# Designing a minibinder for a Prevotella DUF4935 protein

The target was a DUF4935 domain-containing protein from Prevotella melaninogenica.

Target sequence: MLNAQQVIYNDFYLKGAKIRNLCESAKSTGDIIYIPVVVIDESINQYRERLKAEQTKIAKEISEINKLASKNIDNPLTKEFVSQEIEKYPETFKKRVKCLDIQMLAYPTTPHKELVKRDLARKKPFQESGKGYRDALIWENVKTICKKSPDLFDLPKVIFISSQ

Starting binder sequence: PLRLEDIPGAYEVDGDLIFDPRLFRRRPGESDEELMDRIEDAFLDLMVNEDPEPVILIELRSPN

Backbone model:
Amino acid sequence: MLNAQQVIYNDFYLKGAKIRNLCESAKSTGDIIYIPVVVIDESINQYRERLKAEQTKIAKEISEINKLASKNIDNPLTKEFVSQEIEKYPETFKKRVKCLDIQMLAYPTTPHKELVKRDLARKKPFQESGKGYRDALIWENVKTICKKSPDLFDLPKVIFISSQ
Amino acid sequence: PLRLEDIPGAYEVDGDLIFDPRLFRRRPGESDEELMDRIEDAFLDLMVNEDPEPVILIELRSPN
């Protein structure tokens, strides 16, 4: 089963047909596509964790092969190579976002005190588990887009949420 | 847990979750604030229930 992480996070450089087609359609209609910076930061984190996990897997497999083979083989996927790719990724991703004409939404300026009050009241999207902060930030971003329009319902928002 | 069909404004197309506030119809006597509260409630139900990632927002532009 695919989840939402598999669509965008497995398309770590935004080269997939789905996102390209969405962006081309938006150009033809004049629609504006936004990505919250919190979502960008999550993509960066997932890239780092994925590449570290793959490096660990390769190191393990080479170790097992060296137990069975008459010769040792070296692991070309060094920690230095992985570190360099992780360091480059955020700027490469943001450059691709800009190339697709996707607008980045900065973290909202909502006072911390207001978000804390919402959490303590267990008001949606905050949950007993402690989850909900990401969702609250995204909703604050949605409200920022809505406030740009003097008539909320003449500028309808279509929220594309990818679930795999 | 809510079913997607029970969340107003929400539907699925080709594995993508969509939330469209244009699908909300104002109730008799409902203020703008009350309507916005219903939209907020439904959107946040979708986010909590489906835990979707990633999220992309689209602003539809009105013709002049």
């Amino acid at each position: 089963m695919l989840n939402a992480q598999q669509v965008i996070y497995n398309d770590f450089y935004l080269k997939g047909a789905k996102i390209r087609n969405l962006c081309e359609s938006a150009k033809s209609t004049g629609d504006i596509i936004y990505i919250p910076v919190v979502v960008i930061d999550e993509s960066i984190n997932q890239y780092r964790e994925r590449l570290k996990a793959e490096q660990t897997k390769i190191a393990k497999e080479i170790s097992e092969i060296n137990k069975l083979a008459s010769k040792n083989i070296d692991n070309p996927l060094t920690k230095e190579f992985v570190s360099q790719e992780i360091e480059k990724y955020p700027e490469t991703f943001k450059k691709r976002v800009k190339c697709l004409d996707i607008q980045m939404l900065a973290y909202p300026t909502t006072p911390h005190k207001e978000l804390v009050k919402r959490d303590l009241a267990r008001k949606k999207p905050f949950q007993e588990s402690g989850k909900g902060y990401r969702d609250a930030l995204i909703w604050e971003n949605v409200k920022t887009i809505c406030k740009k329009s003097p008539d909320l319902f003449d500028l309808p928002k279509v929220i594309f949420i990818s679930s795999q | 847990p809510l079913r997607l069909e029970d969340i107003p404004g929400a539907y699925e197309v080709d594995g993508d979750l969509i939330f469209d506030p244009r699908l909300f119809r104002r109730r008799p006597g409902e203020s703008d604030e009350e309507l916005m509260d219903r939209i907020e409630d439904a959107f946040l139900d979708l986010m909590v229930n489906e835990d979707p990632e990633p999220v992309i927002l689209i602003e539809l532009r009105s013709p002049n």

Every structure and binding outcome here was predicted by computer, and none was measured.

## The binder's second strand

The first design combined I18M and F19A, which made predicted binding far weaker. In the parent sequence, the binder's Ile18 lay against the target's Phe160, while its Phe19 touched the target's Ile159 and shared a backbone hydrogen bond with it. The edited binder could not be placed reliably, and neither edit could be blamed alone.

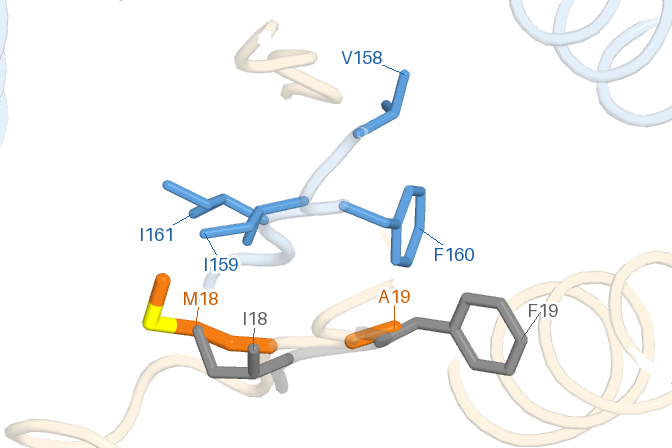
I18M and F19A beside target residues Val158 to Ile161, with old side chains in gray, new ones in orange and the target's residues in blue. Throughout, dashed lines are the polar contacts of just the one model drawn; the text goes by what most predictions agree on, which may be fewer bonds.

Following F19E alone, the target was predicted to be bound far worse than by the parent sequence. Again, no trustworthy complex emerged. Glutamate can make the same backbone bond as phenylalanine, so the likely trouble was trading a large, water-avoiding ring for a charge beside the target's Ile159.

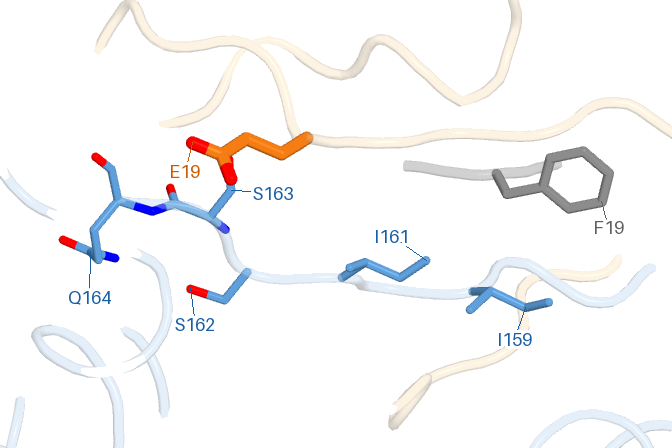
F19E laid onto the parent's pose, near the target's Ile159, Ile161 and Ser162.

## The binder's helix and nearby strand

The predicted effect of L44V on binding was neutral. Leu44, on the binder's helix, had reached the target's Lys124, Pro125 and Trp139, but the shorter valine kept only Lys124. The pose shifted and the binder's Leu17 gained a backbone bond to the target's Phe160, which may have offset the losses. The parent sequence stayed.

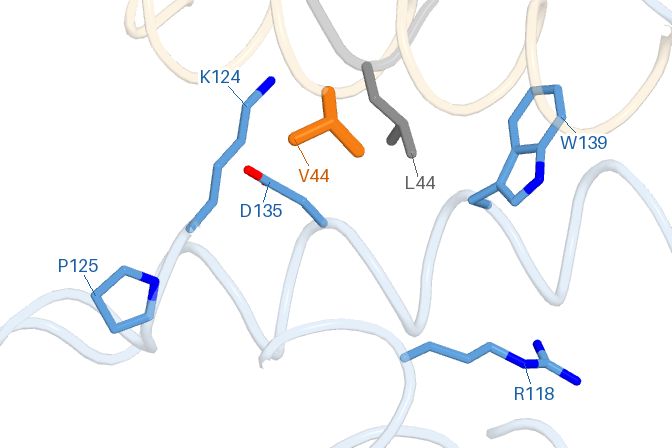
L44V with the target's Lys124, Pro125 and Trp139.

Together, L35V and D41L made predicted binding about the same. On the binder's helix, position 35 traded the target's Phe153 for Leu152, and position 41 gave up its salt bridge to the target's Lys124. That bridge looked dispensable, although a new one between the binder's Glu40 and the target's Arg122 may have compensated. Neither edit was kept.

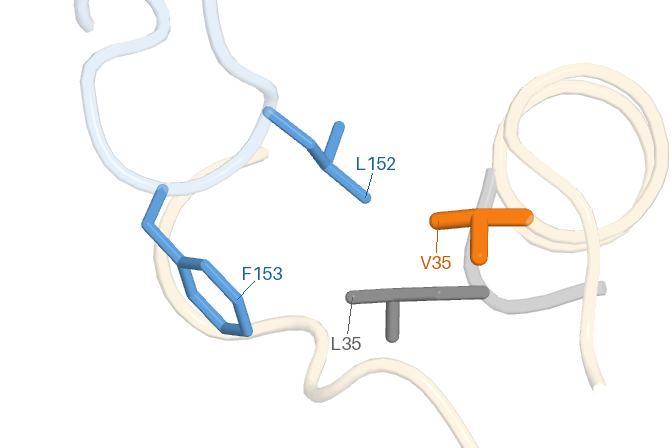
L35V beside the target's Leu152 and Phe153.

With L44M and P52D, the target was expected to be bound about as well as by the parent sequence. The binder's flexible Met44 kept the target's Trp139 and exchanged Lys124 and Pro125 for Arg122, Asp135 and Ala136. In the binder's loop, Asp52 lost proline's contacts with the target's Arg134 and Ile161 and sat near the target's like-charged Glu42. A gain may have masked a loss, and the pair was dropped.

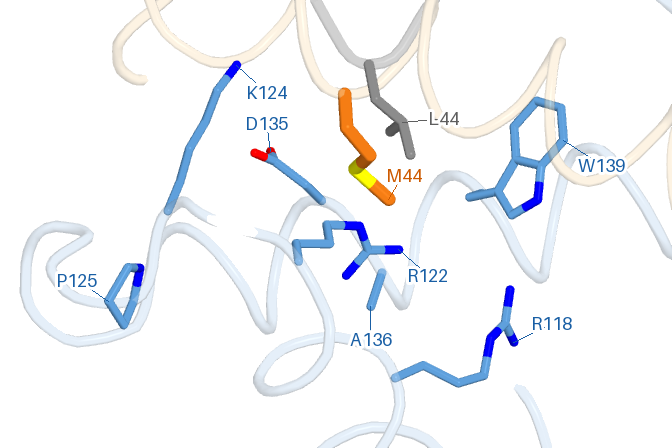
L44M among the target's Arg122, Lys124, Pro125, Asp135, Ala136 and Trp139.

The computed effect of D16E, on the binder's second strand, was neutral. The longer acid kept the salt bridge to the target's Lys18 and touched Ile161 instead of Phe160. Either length apparently delivered the charge well enough, and Asp16 remained.

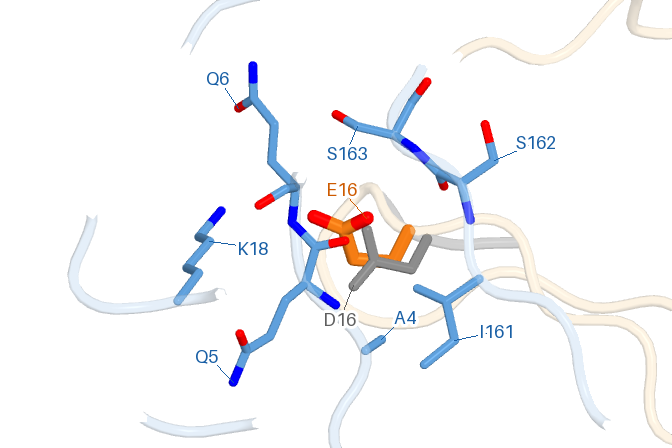
D16E near the target's Lys18 and Ile161.

L44F made predicted binding stronger. The binder's Phe44 kept leucine's contacts with the target's Lys124, Pro125 and Trp139 and added Arg118 and Ala136. A broad, rigid ring probably filled this space between the target's loop and helix more fully than valine, leucine or methionine had. This design became the parent sequence.

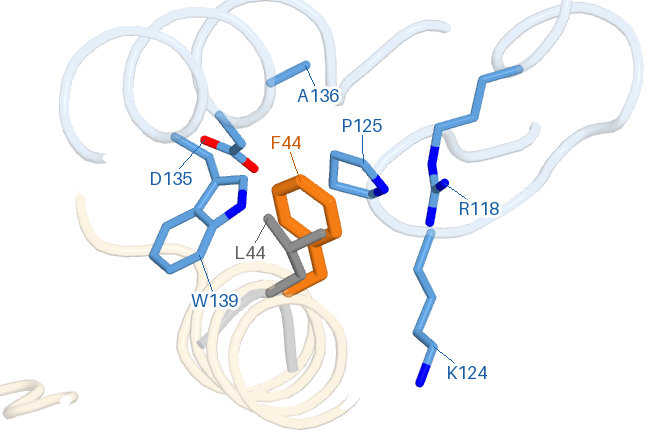
L44F among the target's Arg118, Lys124, Pro125, Ala136 and Trp139.

## The binder's strands and flanking residues

Following L46Q and L60A, the target was predicted to be bound worse than by the parent sequence. On the binder's helix, Gln46 rested against the target's Phe160, which leucine had only grazed. On its third strand, Leu60 had brushed the target's Asp31 and Pro156, and alanine brushed only Asp31. Both edits removed hydrophobic bulk, a plausible cost, but these faint contacts did not settle the cause.

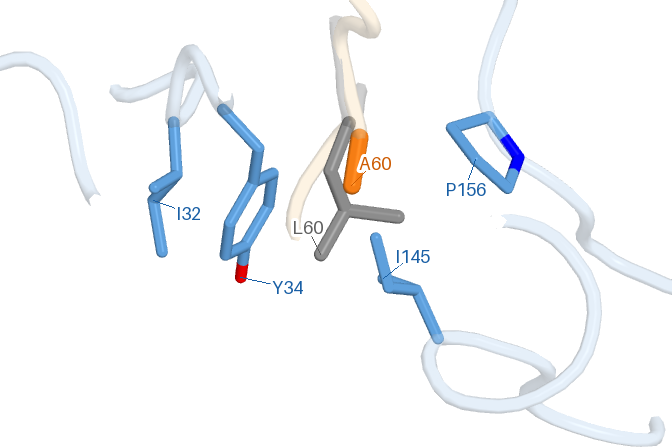
L60A near the target's Ile32, Tyr34, Ile145 and Pro156.

The predicted effect of D20W with I58D was strongly negative. The binder's loop residue Asp20 had touched the target's Lys157, and Ile58, on its third strand, had lightly met the target's Ile32, Ile33, Pro156 and Lys157. The new design had no dependable placement. A charge among mostly nonpolar neighbors could have been costly, as could a bulky tryptophan in the loop.

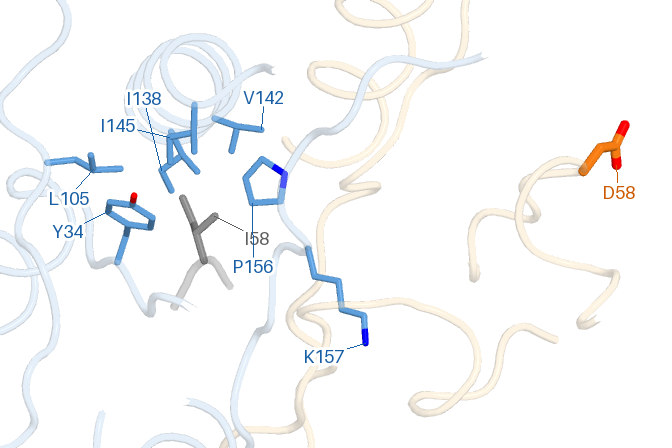
I58D laid onto the parent's pose, near the target's Tyr34, Ile138, Val142 and Ile145.

L17E and S62K left predicted binding about the same. The binder's Glu17 kept leucine's contact and backbone bond with the target's Phe160, suggesting that the backbone mattered most at this strand position. Near the binder's end, Ser62 had skimmed the target's Asp31, whereas Lys62 made a backbone hydrogen bond to it and touched Gly30. The parent sequence was retained.

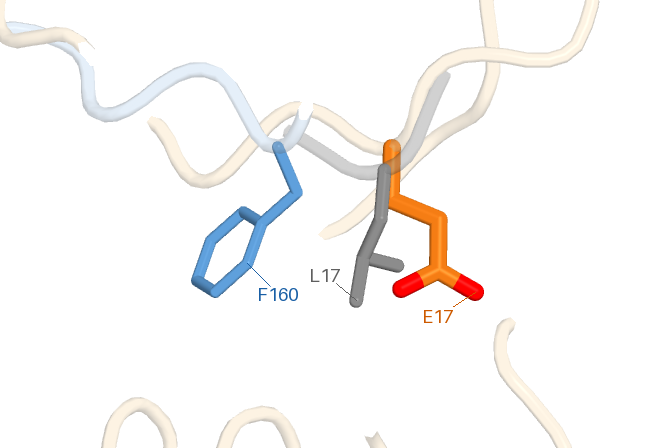
L17E beside the target's Phe160.

After F19Q and P52K, the target was expected to be bound far worse than by the parent sequence. In this parent's model, the binder's Phe19 lay against the target's Trp139 and shared a backbone bond with Val158. Glutamine lost both and touched Phe160 as the pose shifted. The binder's Lys52 also lost proline's contacts with the target's Arg134 and Phe160. Given the result with F19E, the missing ring was a likely contributor.

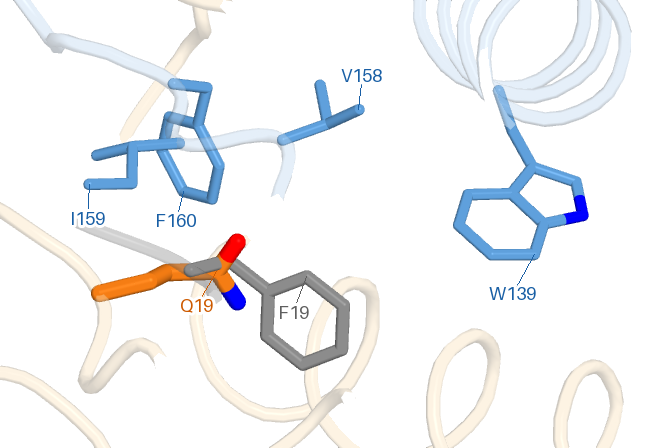
F19Q with the target's Trp139, Val158, Ile159 and Phe160.

The computed effect of F19Y with R25K was neutral. The binder's Lys25 lost arginine's contact with the target's Leu152. Like glutamine, the binder's Tyr19 met the target's Phe160 instead of Trp139 and Val158, so those contacts did not explain the difference in outcome. Keeping an aromatic ring may have been what counted, perhaps partly for the binder's own fold. Neither edit was adopted.

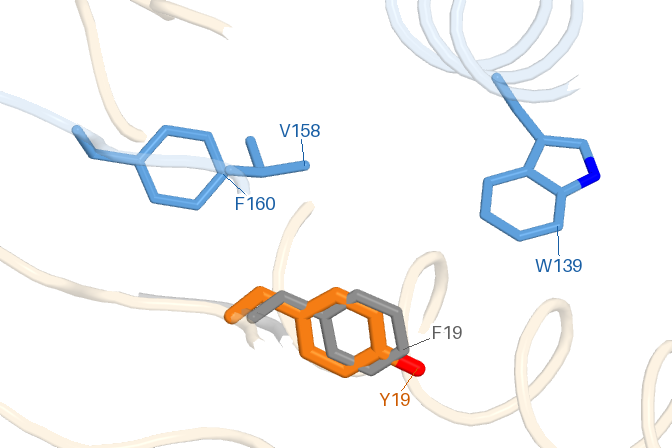
F19Y with the target's Trp139, Val158 and Phe160.

L60I made no appreciable difference to predicted binding. Where leucine had made only glancing contact, the binder's Ile60 formed a backbone bond with the target's Ile32 and nestled against Tyr34, Ile145 and Pro156. Branched isoleucine suits a strand, but the extra contacts brought no clear benefit, and Leu60 stayed.

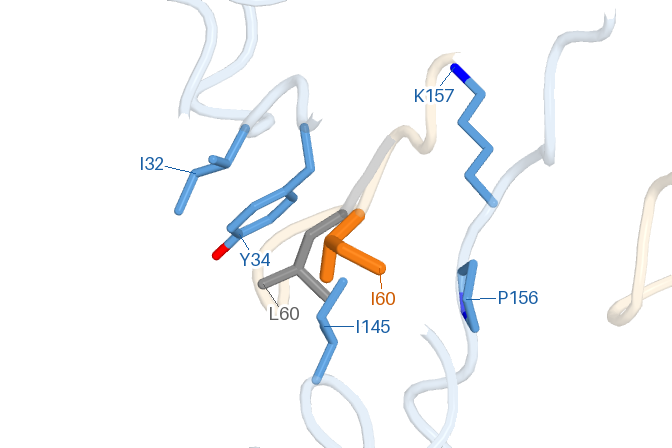
L60I among the target's Ile32, Tyr34, Ile145 and Pro156.

Following D20N and I58F, the target was predicted to be bound about as well as by the parent sequence. The binder's Asn20 still touched the target's Lys157, so a charge seemed unnecessary there. Its Phe58 replaced isoleucine's light contacts with a backbone bond to the target's Tyr34 and contacts with Pro36, Leu105, Ile138 and Val142. This nonpolar patch evidently had room for a ring, but the pair was not kept.

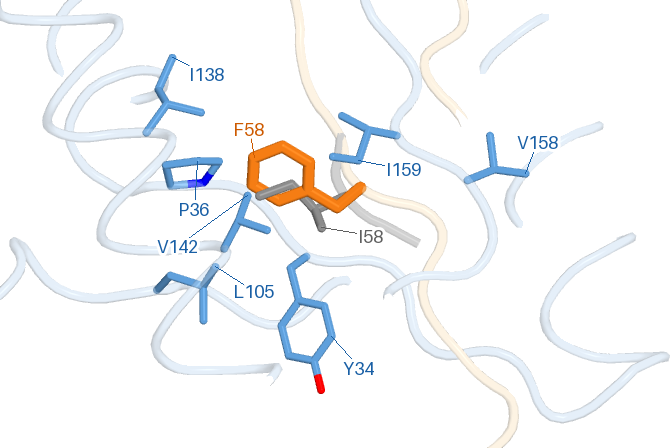
I58F among the target's Tyr34, Pro36, Leu105, Ile138 and Val142.

## The binder's loops

The predicted effect of P54G with V55P was positive. Just before the binder's third strand, Gly54 gave up proline's contact with the target's Phe160. Pro55 kept valine's contact with the target's Tyr9 and added both a contact and a backbone bond with Ile161, while the binder's Ile56 gained the target's Ile138. A flexible glycine followed by a rigid proline may have steered the strand into place, though neither edit was tested alone. Both entered the parent sequence.

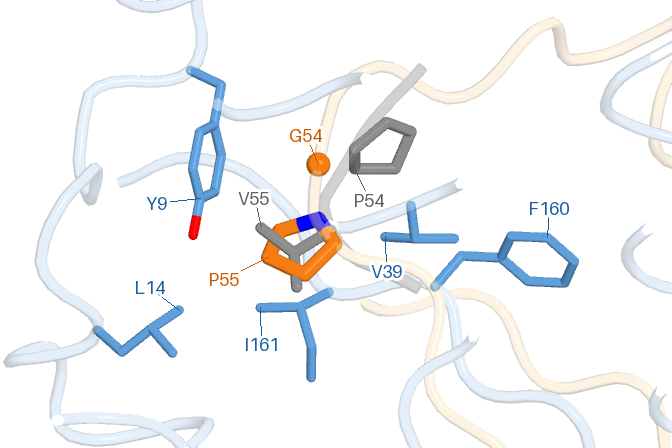
P54G and V55P near the target's Tyr9, Phe160 and Ile161.

P21L and N49S made predicted binding about the same. The binder's loop residue Pro21 had touched the target's Leu155, and leucine added Trp139 and a backbone bond with Pro156. Position 49, on the binder's helix, had no lasting target contact before or after. Losses elsewhere, including the binder's Met36 leaving the target's Leu155, may have cancelled the gains, and the parent sequence stood.

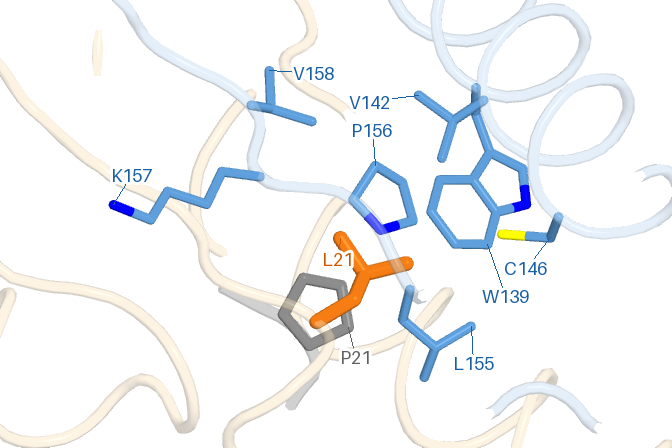
P21L near the target's Trp139, Leu155 and Pro156.

## The whole interface

The best design carried L44F, P54G and V55P. It was predicted to bind far better than the starting sequence, with a confidently modelled interface.

Final binder sequence: PLRLEDIPGAYEVDGDLIFDPRLFRRRPGESDEELMDRIEDAFFDLMVNEDPEGPILIELRSPN

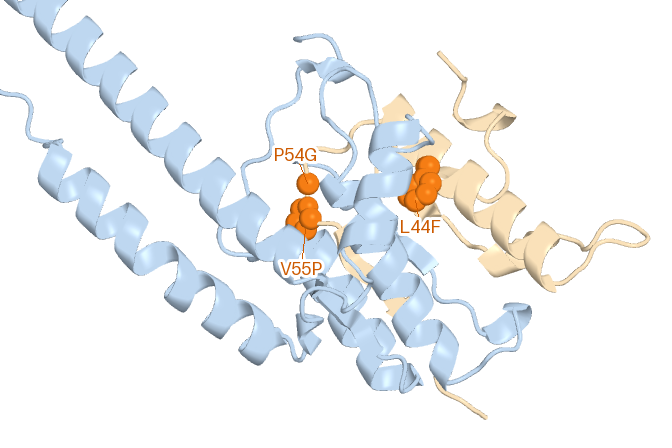
The final complex, with the target in pale blue, the binder in pale orange and side chains that differ from the start as orange spheres.

The predictions favored a binder whose strands paired with the target's backbone. Binder residues 17, 19, 55, 57 and 59 bonded along the target's Lys157 to Ile161, and residues 58 and 60 bonded to the target's Tyr34 and Ile32. A glycine-proline pair at binder positions 54 and 55 was the preferred approach to the third strand.

Among binder side chains, the predictions favored an aromatic ring at 19 and phenylalanine at 44, both beside the target's Trp139 in the final model. Large hydrophobic residues suited 58 and 60. Around them, the binder's acidic Asp16, Glu40 and Asp45 met the target's Lys18, Arg118 and Lys124, though the value of these salt bridges was never isolated.

The clearest thing to avoid was losing the ring at binder position 19. Aspartate at 58, tryptophan at 20, glutamine at 46, lysine at 52 and alanine at 60 also called for caution, although each was seen only in a paired edit. Extra contacts alone often left predicted binding unchanged.